# Reshaping a nanobody against SepF

The target is the cell division protein SepF from Intestinibaculum porci, and the binder is a nanobody. Every structure here is modelled, and each effect reflects a prediction model's assessment of the interface rather than a measurement.

Target sequence: MRNTLSILLVRAENTDVRVDIVSSLLAGQTIIVNYEDIAGADRKSIEDFISGAVFASDLHETQISDDIIIYGADVEGYTYADENEDYE

Starting nanobody: QVQLVETGGGLVQAGGSLRLSCAASGNIDSISAMGWFRQAPGKQRELVAAIIFEDYLKYADSVKGRFTISRDNTKGSVYLQMNSLKPEDTAVYYCAALSRKSRKSSKTYWGRGTQVTVSS

The predicted pose of the binder on its target:
């Protein structure tokens, strides 16, 4: 294999990580954020911050599960399987 | 139905300044970002400047040092101060806002745009 996809995996535990996540995303990295250990207003603060950066940068986000979201330039091709969306 | 309304566009000579303003016609819930985009004839729409969340600012490289985005929290308005304007800045400028009530409930609002024309 000649090329390796560069993916940063982040387990979000508090709001301190949100600027670092956005900085890595804007530098061209694909970022997977696991929110399972953060909830409520702190989780919403991180999610809204990253989504604002996605909005401003013509990037994309794809929800993998309730707690896992992938962000990046080329994440539209990732398959999300859900009974409501796979009813065919 | 809530709309974004841009004002302040017009014709200006190169080197001049303009200030764009954007206001919502009603309340937009849970705004997580606001910004300015522009589209010149025959080109794709591009970011000019955005305020992400409370105070994270992003500018296109082509406008850094010349344009300043700001927000009046009292009025809920967003502004774009454009200085040292160049003919290449000629475009329709759009205000946009991202509303997120939850991670599954989001909506992008767009204004109708305001023309900025910079002559030599």
């Amino acid at each position: 294999m000649r090329n390796t996809l560069s993916i940063l995996l982040v387990r979000a535990e508090n709001t301190d990580v949100r600027v670092d996540i956005v900085s890595s995303l804007l530098a061209g990295q694909t970022i997977i954020v696991n929110y399972e250990d953060i909830a409520g207003a702190d989780r919403k603060s991180i999610e809204d911050f990253i989504s604002g950066a996605v909005f401003a940068s013509d990037l994309h986000e794809t929800q993998i599960s309730d707690d896992i979201i992938i962000y990046g330039a080329d994440v539209e091709g990732y398959t999300y399987a859900d009974e409501n969306e796979d009813y065919e | 139905q809530v709309q974004l309304v841009e004002t302040g566009g017009g014709l200006v000579q190169a080197g001049g300044s303009l200030r764009l303003s954007c206001a919502a016609s009603g309340n937009i819930d849970s705004i997580s970002a606001m910004g300015w985009f522009r589209q010149a004839p025959g080109k794709q729409r591009e970011l000019v400047a955005a305020i992400i969340f409370e105070d994270y600012l992003k500018y296109a490289d082509s406008v850094k040092g010349r344009f300043t985005i700001s927000r009046d929290n009292t009025k809920g308005s967003v502004y774009l101060q454009m200085n040292s304007l160049k003919p290449e800045d000629t475009a329709v400028y759009y205000c946009a806002a991202l509303s997120r009530k939850s991670r599954k409930s989001s909506k992008t609002y767009w204004g109708r745009g305001t023309q900025v024309t910079v002559s030599s």

Numbering is sequential along each chain, not an antibody scheme.

The nanobody starts out lying across the target helix that includes K44 through A56. Its A33, F37, A96, L98 and T108 gather around target F55, while I52 covers target F49, G52, A53 and A56. Of the three binding loops, CDR2 extends to target V22 and L26 on another helix, and CDR3 reaches toward target E47, D48 and E61. Each variant is compared with the parent sequence, meaning the best design so far.

## S to N at position 32

What does an amide do in place of the binder's S32, which rests against target D48 from CDR1? The variant comes out level in the prediction and is not kept. N32 adds a hydrogen bond to the D48 backbone, but binder A33, I52 and F53 each lose some packing, which may offset it.

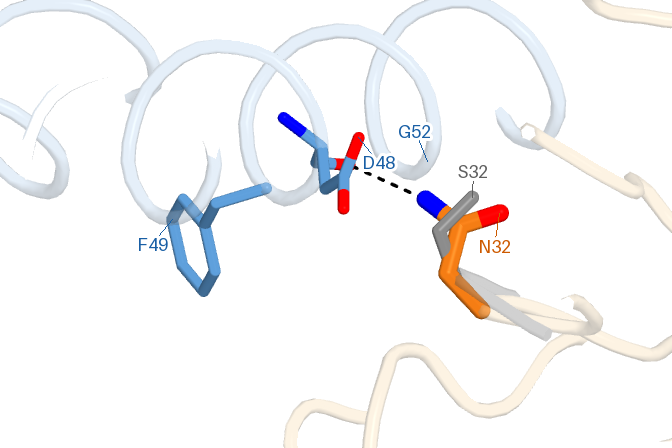
S to N at position 32 near target D48, F49 and G52, with the old side chain gray, the new one orange and target residues blue. These views use one predicted model apiece and draw its polar contacts as dashes; the discussion ignores those that don't recur across predictions.

## G to F at position 35, F to L at 53, L to V at 98

Binder G35 has no steady contact, F53 lies against target R18, S45, D48 and F49, and L98 meets S51 and F55. How does redistributing their bulk fare? It is computed to be unfavorable, and the model cannot place the variant reliably. A ring at 35 may crowd its neighbors, though no replacement is tested alone.

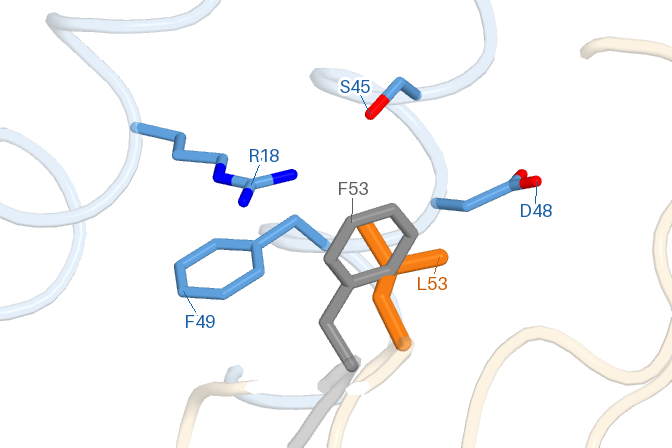
F to L at position 53, with target R18, S45, D48 and F49.

## I to H at position 52, F to S at 53, Y to L at 56

What happens when CDR2 changes at I52 and F53, both over the central helix, and at Y56, which touches target V22 and F49? The variant comes out behind in the prediction, with no dependable binding arrangement. A polar histidine and a shorter leucine plausibly cover this nonpolar patch less well.

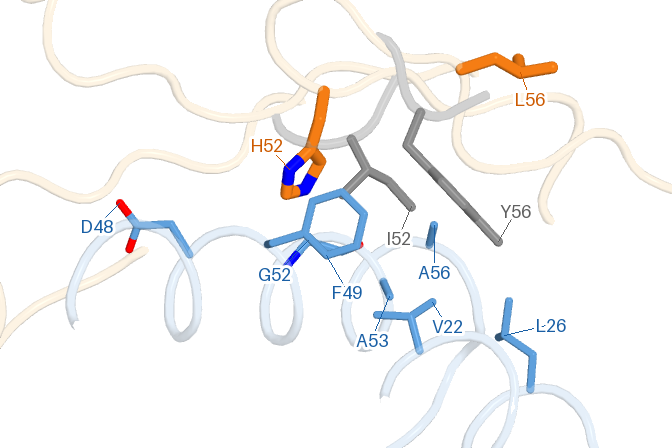
I to H at 52 and Y to L at 56, overlaid on the parent's pose near target V22, F49 and G52.

## L to P at position 98, R to K at 103, T to E at 108

Binder L98 and T108 flank target F55, while R103 touches E47, hydrogen-bonds to the D66 backbone and sits near the like charge of R43. How does CDR3 take these replacements? They are computed to be unfavorable, leaving the pose uncertain. Proline could distort the backbone, and glutamate could put charge against the F55 ring.

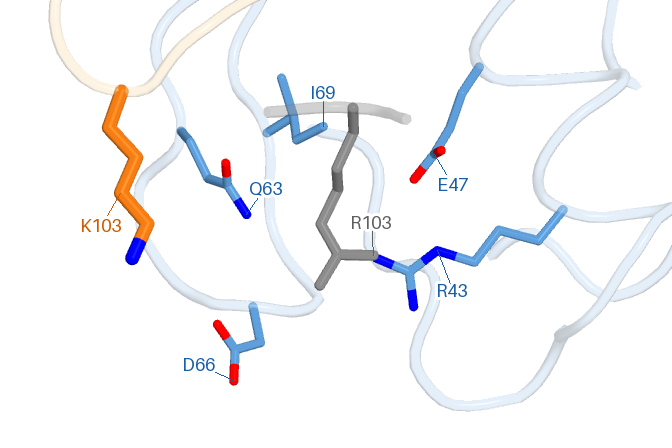
R to K at 103, overlaid on the parent's pose near target R43, E47 and D66.

## S to T at position 32

What does one extra methyl group do where binder S32 meets target D48? This variant comes out ahead in the prediction and becomes the parent sequence. T32 still leans on D48, and binder I52 loses touch with target A56. The contacts offer no clear explanation, though a branched side chain may steady CDR1.

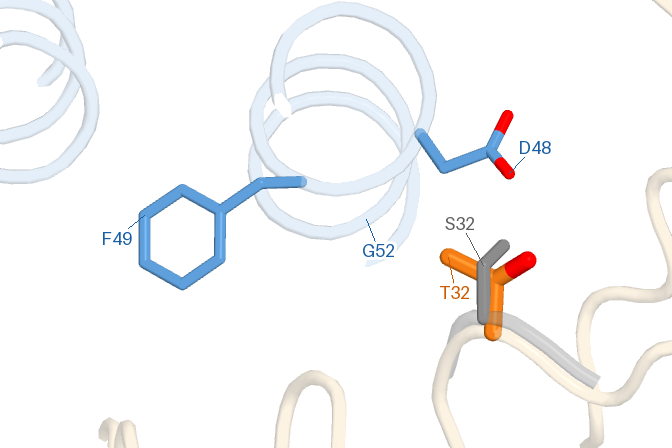
S to T at position 32, with target D48, F49 and G52.

## I to H at position 52, R to L at 103, K to S at 104

In this parent, I52 covers target F49, G52 and A53, R103 hydrogen-bonds to Q63, and K104 grazes E88. What follows from replacing all three? The variant falls far behind in the prediction and has no trustworthy pose. Histidine again looks poorly suited to the nonpolar site, but removing two positive charges could also matter.

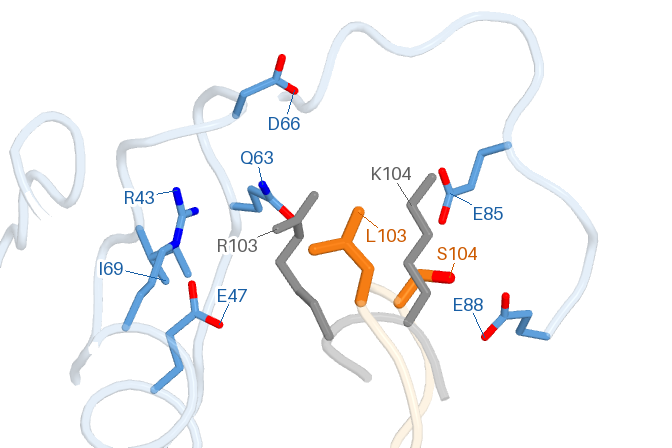
R to L at 103 and K to S at 104, overlaid on the parent's pose near target R43, Q63 and E88.

## M to I at position 34, I to T at 52, R to K at 103

Binder M34 only brushes target F55, I52 sits on the central helix, and R103 meets Q63. How do fairly conservative replacements perform here? The set is computed to be unfavorable, and its placement is unresolved. Threonine keeps isoleucine's branching but is smaller and more polar, so weaker packing at 52 is one possible cause.

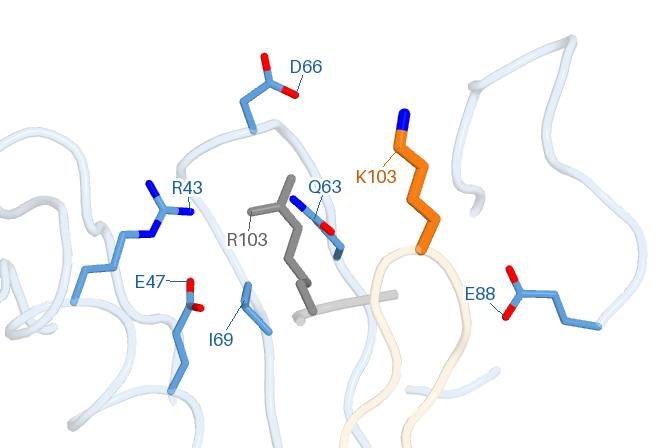
R to K at 103, overlaid on the parent's pose near target R43, E47 and Q63.

## R to Y at position 103

What if binder R103, bonded to target Q63 but close to positive R43, becomes an uncharged aromatic? The prediction is essentially unchanged, so the parent stays. Y103 only skims E47, Q63 and D66, while binder R100 gains a salt bridge to E47. Relief from repulsion may balance the lost hydrogen bond.

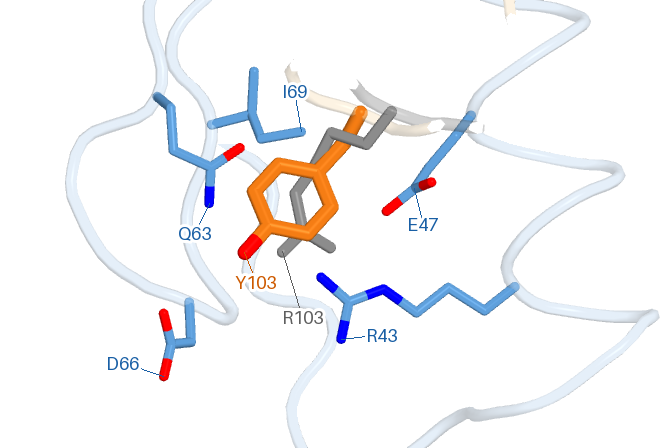
R to Y at position 103, with target R43, E47, Q63 and D66.

## I to V at position 52, A to F at 96, R to K at 100

Binder I52 covers target G52 and its neighbors, A96 touches F55, and R100 bonds to S51 and forms salt bridges with D48 and E61. What does resizing them do? It is computed to be strongly unfavorable, and the model finds no convincing pose. Phenylalanine may not fit where alanine already reaches F55, although the other replacements could contribute.

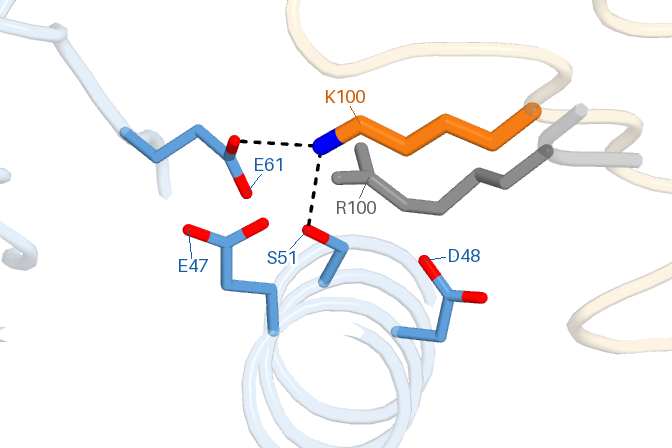
R to K at 100, with target E47, D48, S51 and E61.

## M to V at position 34, F to N at 53, L to Y at 98

How does the interface respond to changes at binder M34, barely reaching target F55, at F53, spanning R18 to F49, and at L98, against S51 and F55? The variant comes out behind in the prediction. V34 makes no steady contact, N53 retains only F49, and Y98 keeps leucine's partners. Binder Y56 loses V22, and R100 pairs with E47 but loses packing on D48 and S51, suggesting a less snug fit overall.

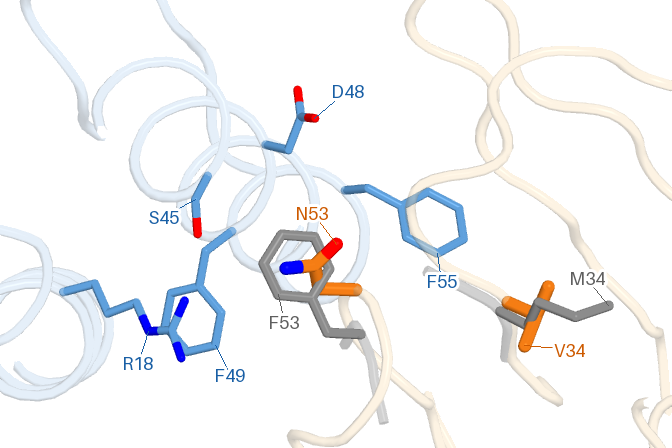
F to N at 53 and M to V at 34, with target R18, D48, F49 and F55.

## G to Y at position 35, F to I at 53, Y to K at 56

Binder G35 just reaches target F55, F53 lies over D48 and F49, and Y56 meets V19, V22 and F49. What comes of this combination? The prediction puts it far behind, without a reliable pose. Lysine brings charge to a hydrophobic patch and tyrosine adds considerable bulk at 35, so either could be responsible.

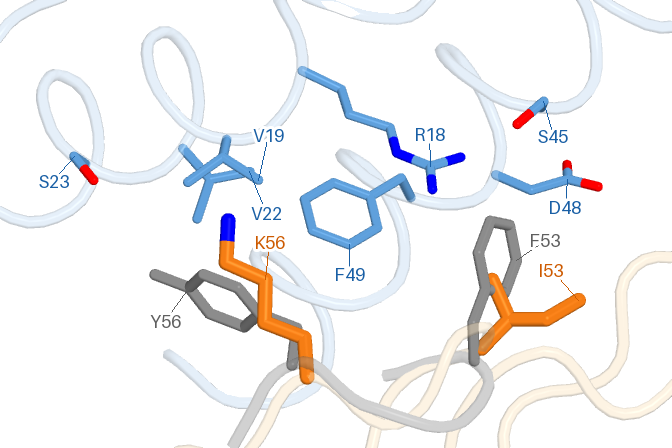
Y to K at 56 and F to I at 53, overlaid on the parent's pose near target V19, V22 and F49.

## A to P at position 96, L to M at 98, R to K at 100

Binder A96 and L98 both touch target F55, and R100 pairs with D48 and E61. How does this rebuilt CDR3 compare? It is computed to be unfavorable, and where it docks is unclear. Proline may disturb the strand entering the loop, and lysine may not reproduce arginine's bonding.

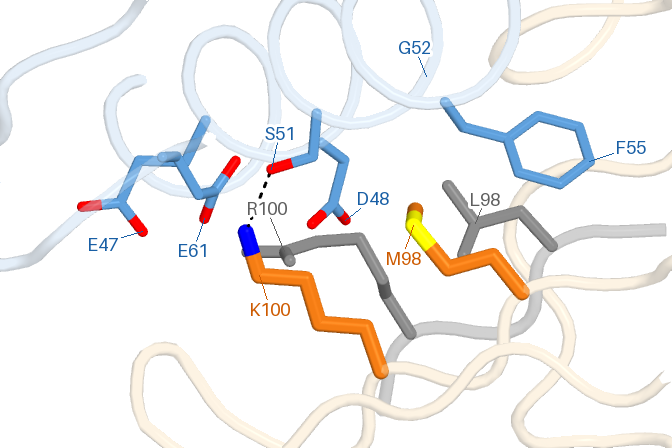
R to K at 100 and L to M at 98, with target D48, S51, F55 and E61.

## F to G at position 53

What happens when binder F53, resting on target R18, S45, D48 and F49, loses its side chain entirely? The replacement is computed to be favorable and is carried forward. G53 barely meets F49, so added contact cannot explain the gain. Glycine may ease the CDR2 turn or remove a ring from mostly polar surroundings. Earlier replacements here came with other changes, which obscures their own effects.

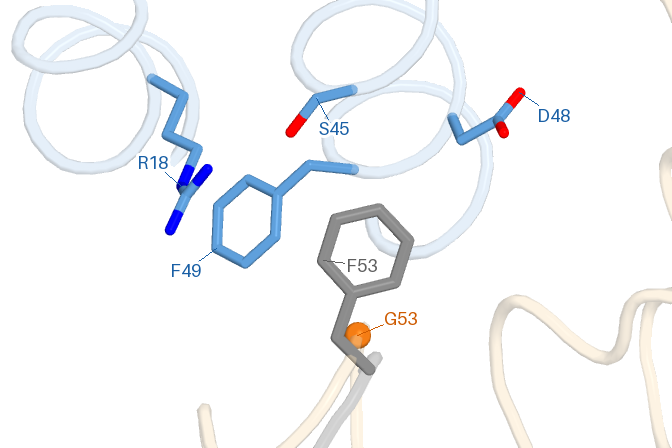
F to G at position 53, with target R18, S45, D48 and F49.

## T to V at position 32, R to K at 103, S to Y at 106

Binder T32 touches target D48, R103 now lies against E47 near R43, and S106 has no steady partner. What do these replacements do together? The variant comes out ahead in the prediction, and all three enter the parent sequence.

V32 keeps its contact, while K103 has no lasting one. Y106 settles against D48 and S51, hydrogen-bonding to D48 and to the backbone of E47 and D48. Binder R100 also comes close to target K44. The tyrosine, which can both pack and bond, is a plausible contributor, but its share is not isolated.

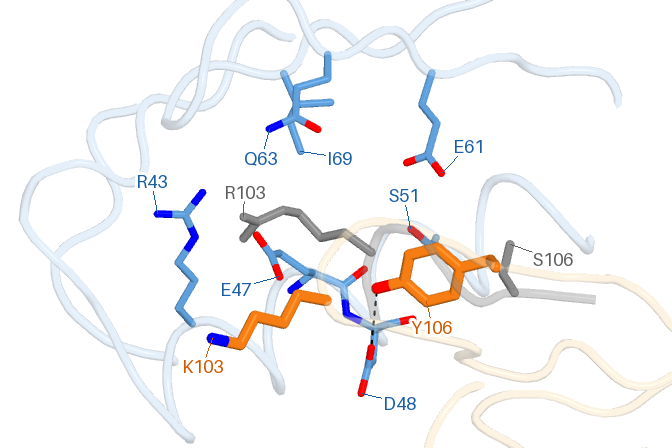
S to Y at 106 and R to K at 103, with target R43, E47, D48 and S51.

## S to A at position 99

Binder S99 sits in CDR3 without a steady target contact, so what does removing its hydroxyl do? The computed effect is neutral, and serine stays. A99 is equally uninvolved, which probably explains the result.

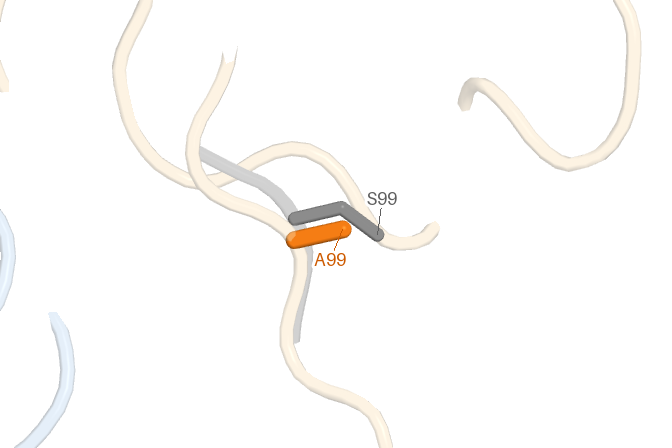
S to A at position 99, with no target residue close enough to draw.

## R to S at position 100, K to I at 101, K to R at 104

Binder R100 now pairs with target E47 and D48 but presses against positive K44, K101 has no steady contact, and K104 touches Q63. How does rearranging the charge fare? It is computed to be favorable, and the variant becomes the parent.

S100 hydrogen-bonds to K44, and I101 stays off the target. R104 lies along E47 and I69 and forms a salt bridge with E61, while binder Y56 gains V19 and L26. The loop appears to trade repulsion for better-placed charge, though credit belongs to the set.

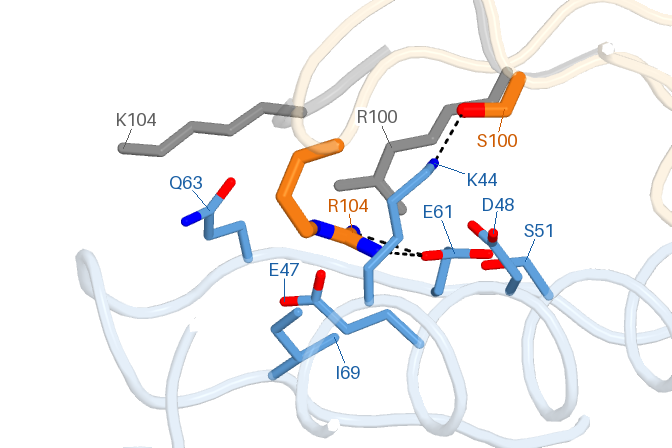
K to R at 104 and R to S at 100, with target K44, E47, E61 and I69.

## A to I at position 33

Binder A33 faces target G52 and F55. What does a larger hydrophobic side chain do there? It comes out far behind in the prediction, with no credible pose. Alanine already reaches the helix where glycine leaves it exposed, so isoleucine likely holds the two proteins apart.

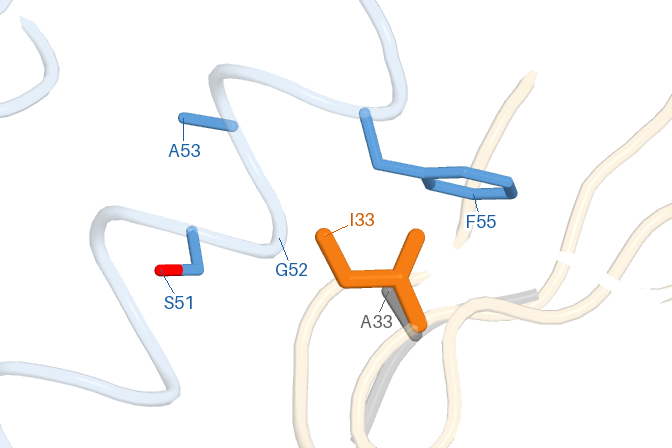
A to I at 33, overlaid on the parent's pose near target S51, G52, A53 and F55.

## What the predictions favor against SepF

The best design carries V32, G53, S100, I101, K103, R104 and Y106. It comes out far ahead of the start in the prediction, with a moderately confident modelled interface.

Final nanobody: QVQLVETGGGLVQAGGSLRLSCAASGNIDSIVAMGWFRQAPGKQRELVAAIIGEDYLKYADSVKGRFTISRDNTKGSVYLQMNSLKPEDTAVYYCAALSSISKRSYKTYWGRGTQVTVSS

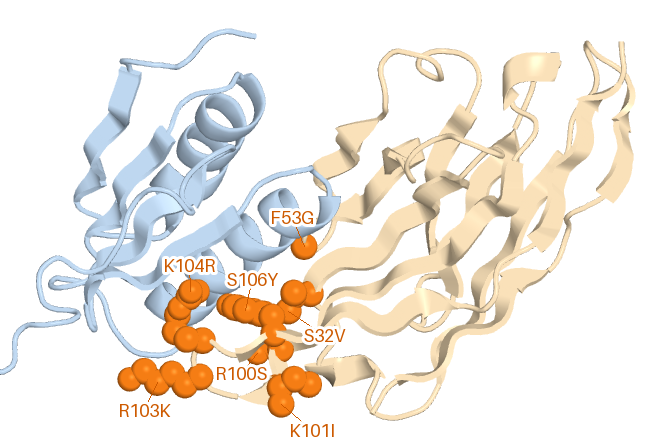
The whole final complex, with the target pale blue, the binder pale orange and side chains that differ from the start as orange spheres.

The predictions favor close, largely nonpolar coverage of the target's central helix. Binder A33, F37, A96, L98 and T108 surround target F55, and position 33 appears to need a small side chain. Binder I52 covers target F49, G52 and A53, while the Y56 ring spans V19, V22, L26 and F49. At the edges, binder position 53 does better with glycine than phenylalanine, and 32 suits a small branched residue.

On the polar side, the favored CDR3 offers tyrosine at 106 to target D48 and S51, serine at 100 to K44, and arginine at 104 to E61, although these arrived in combinations.

The clearest thing to avoid is isoleucine's bulk at binder position 33. Evidence from combined replacements also cautions against aromatics at 35 or 96, proline at 96 or 98, replacing I52 or Y56, and placing positive charge beside target K44.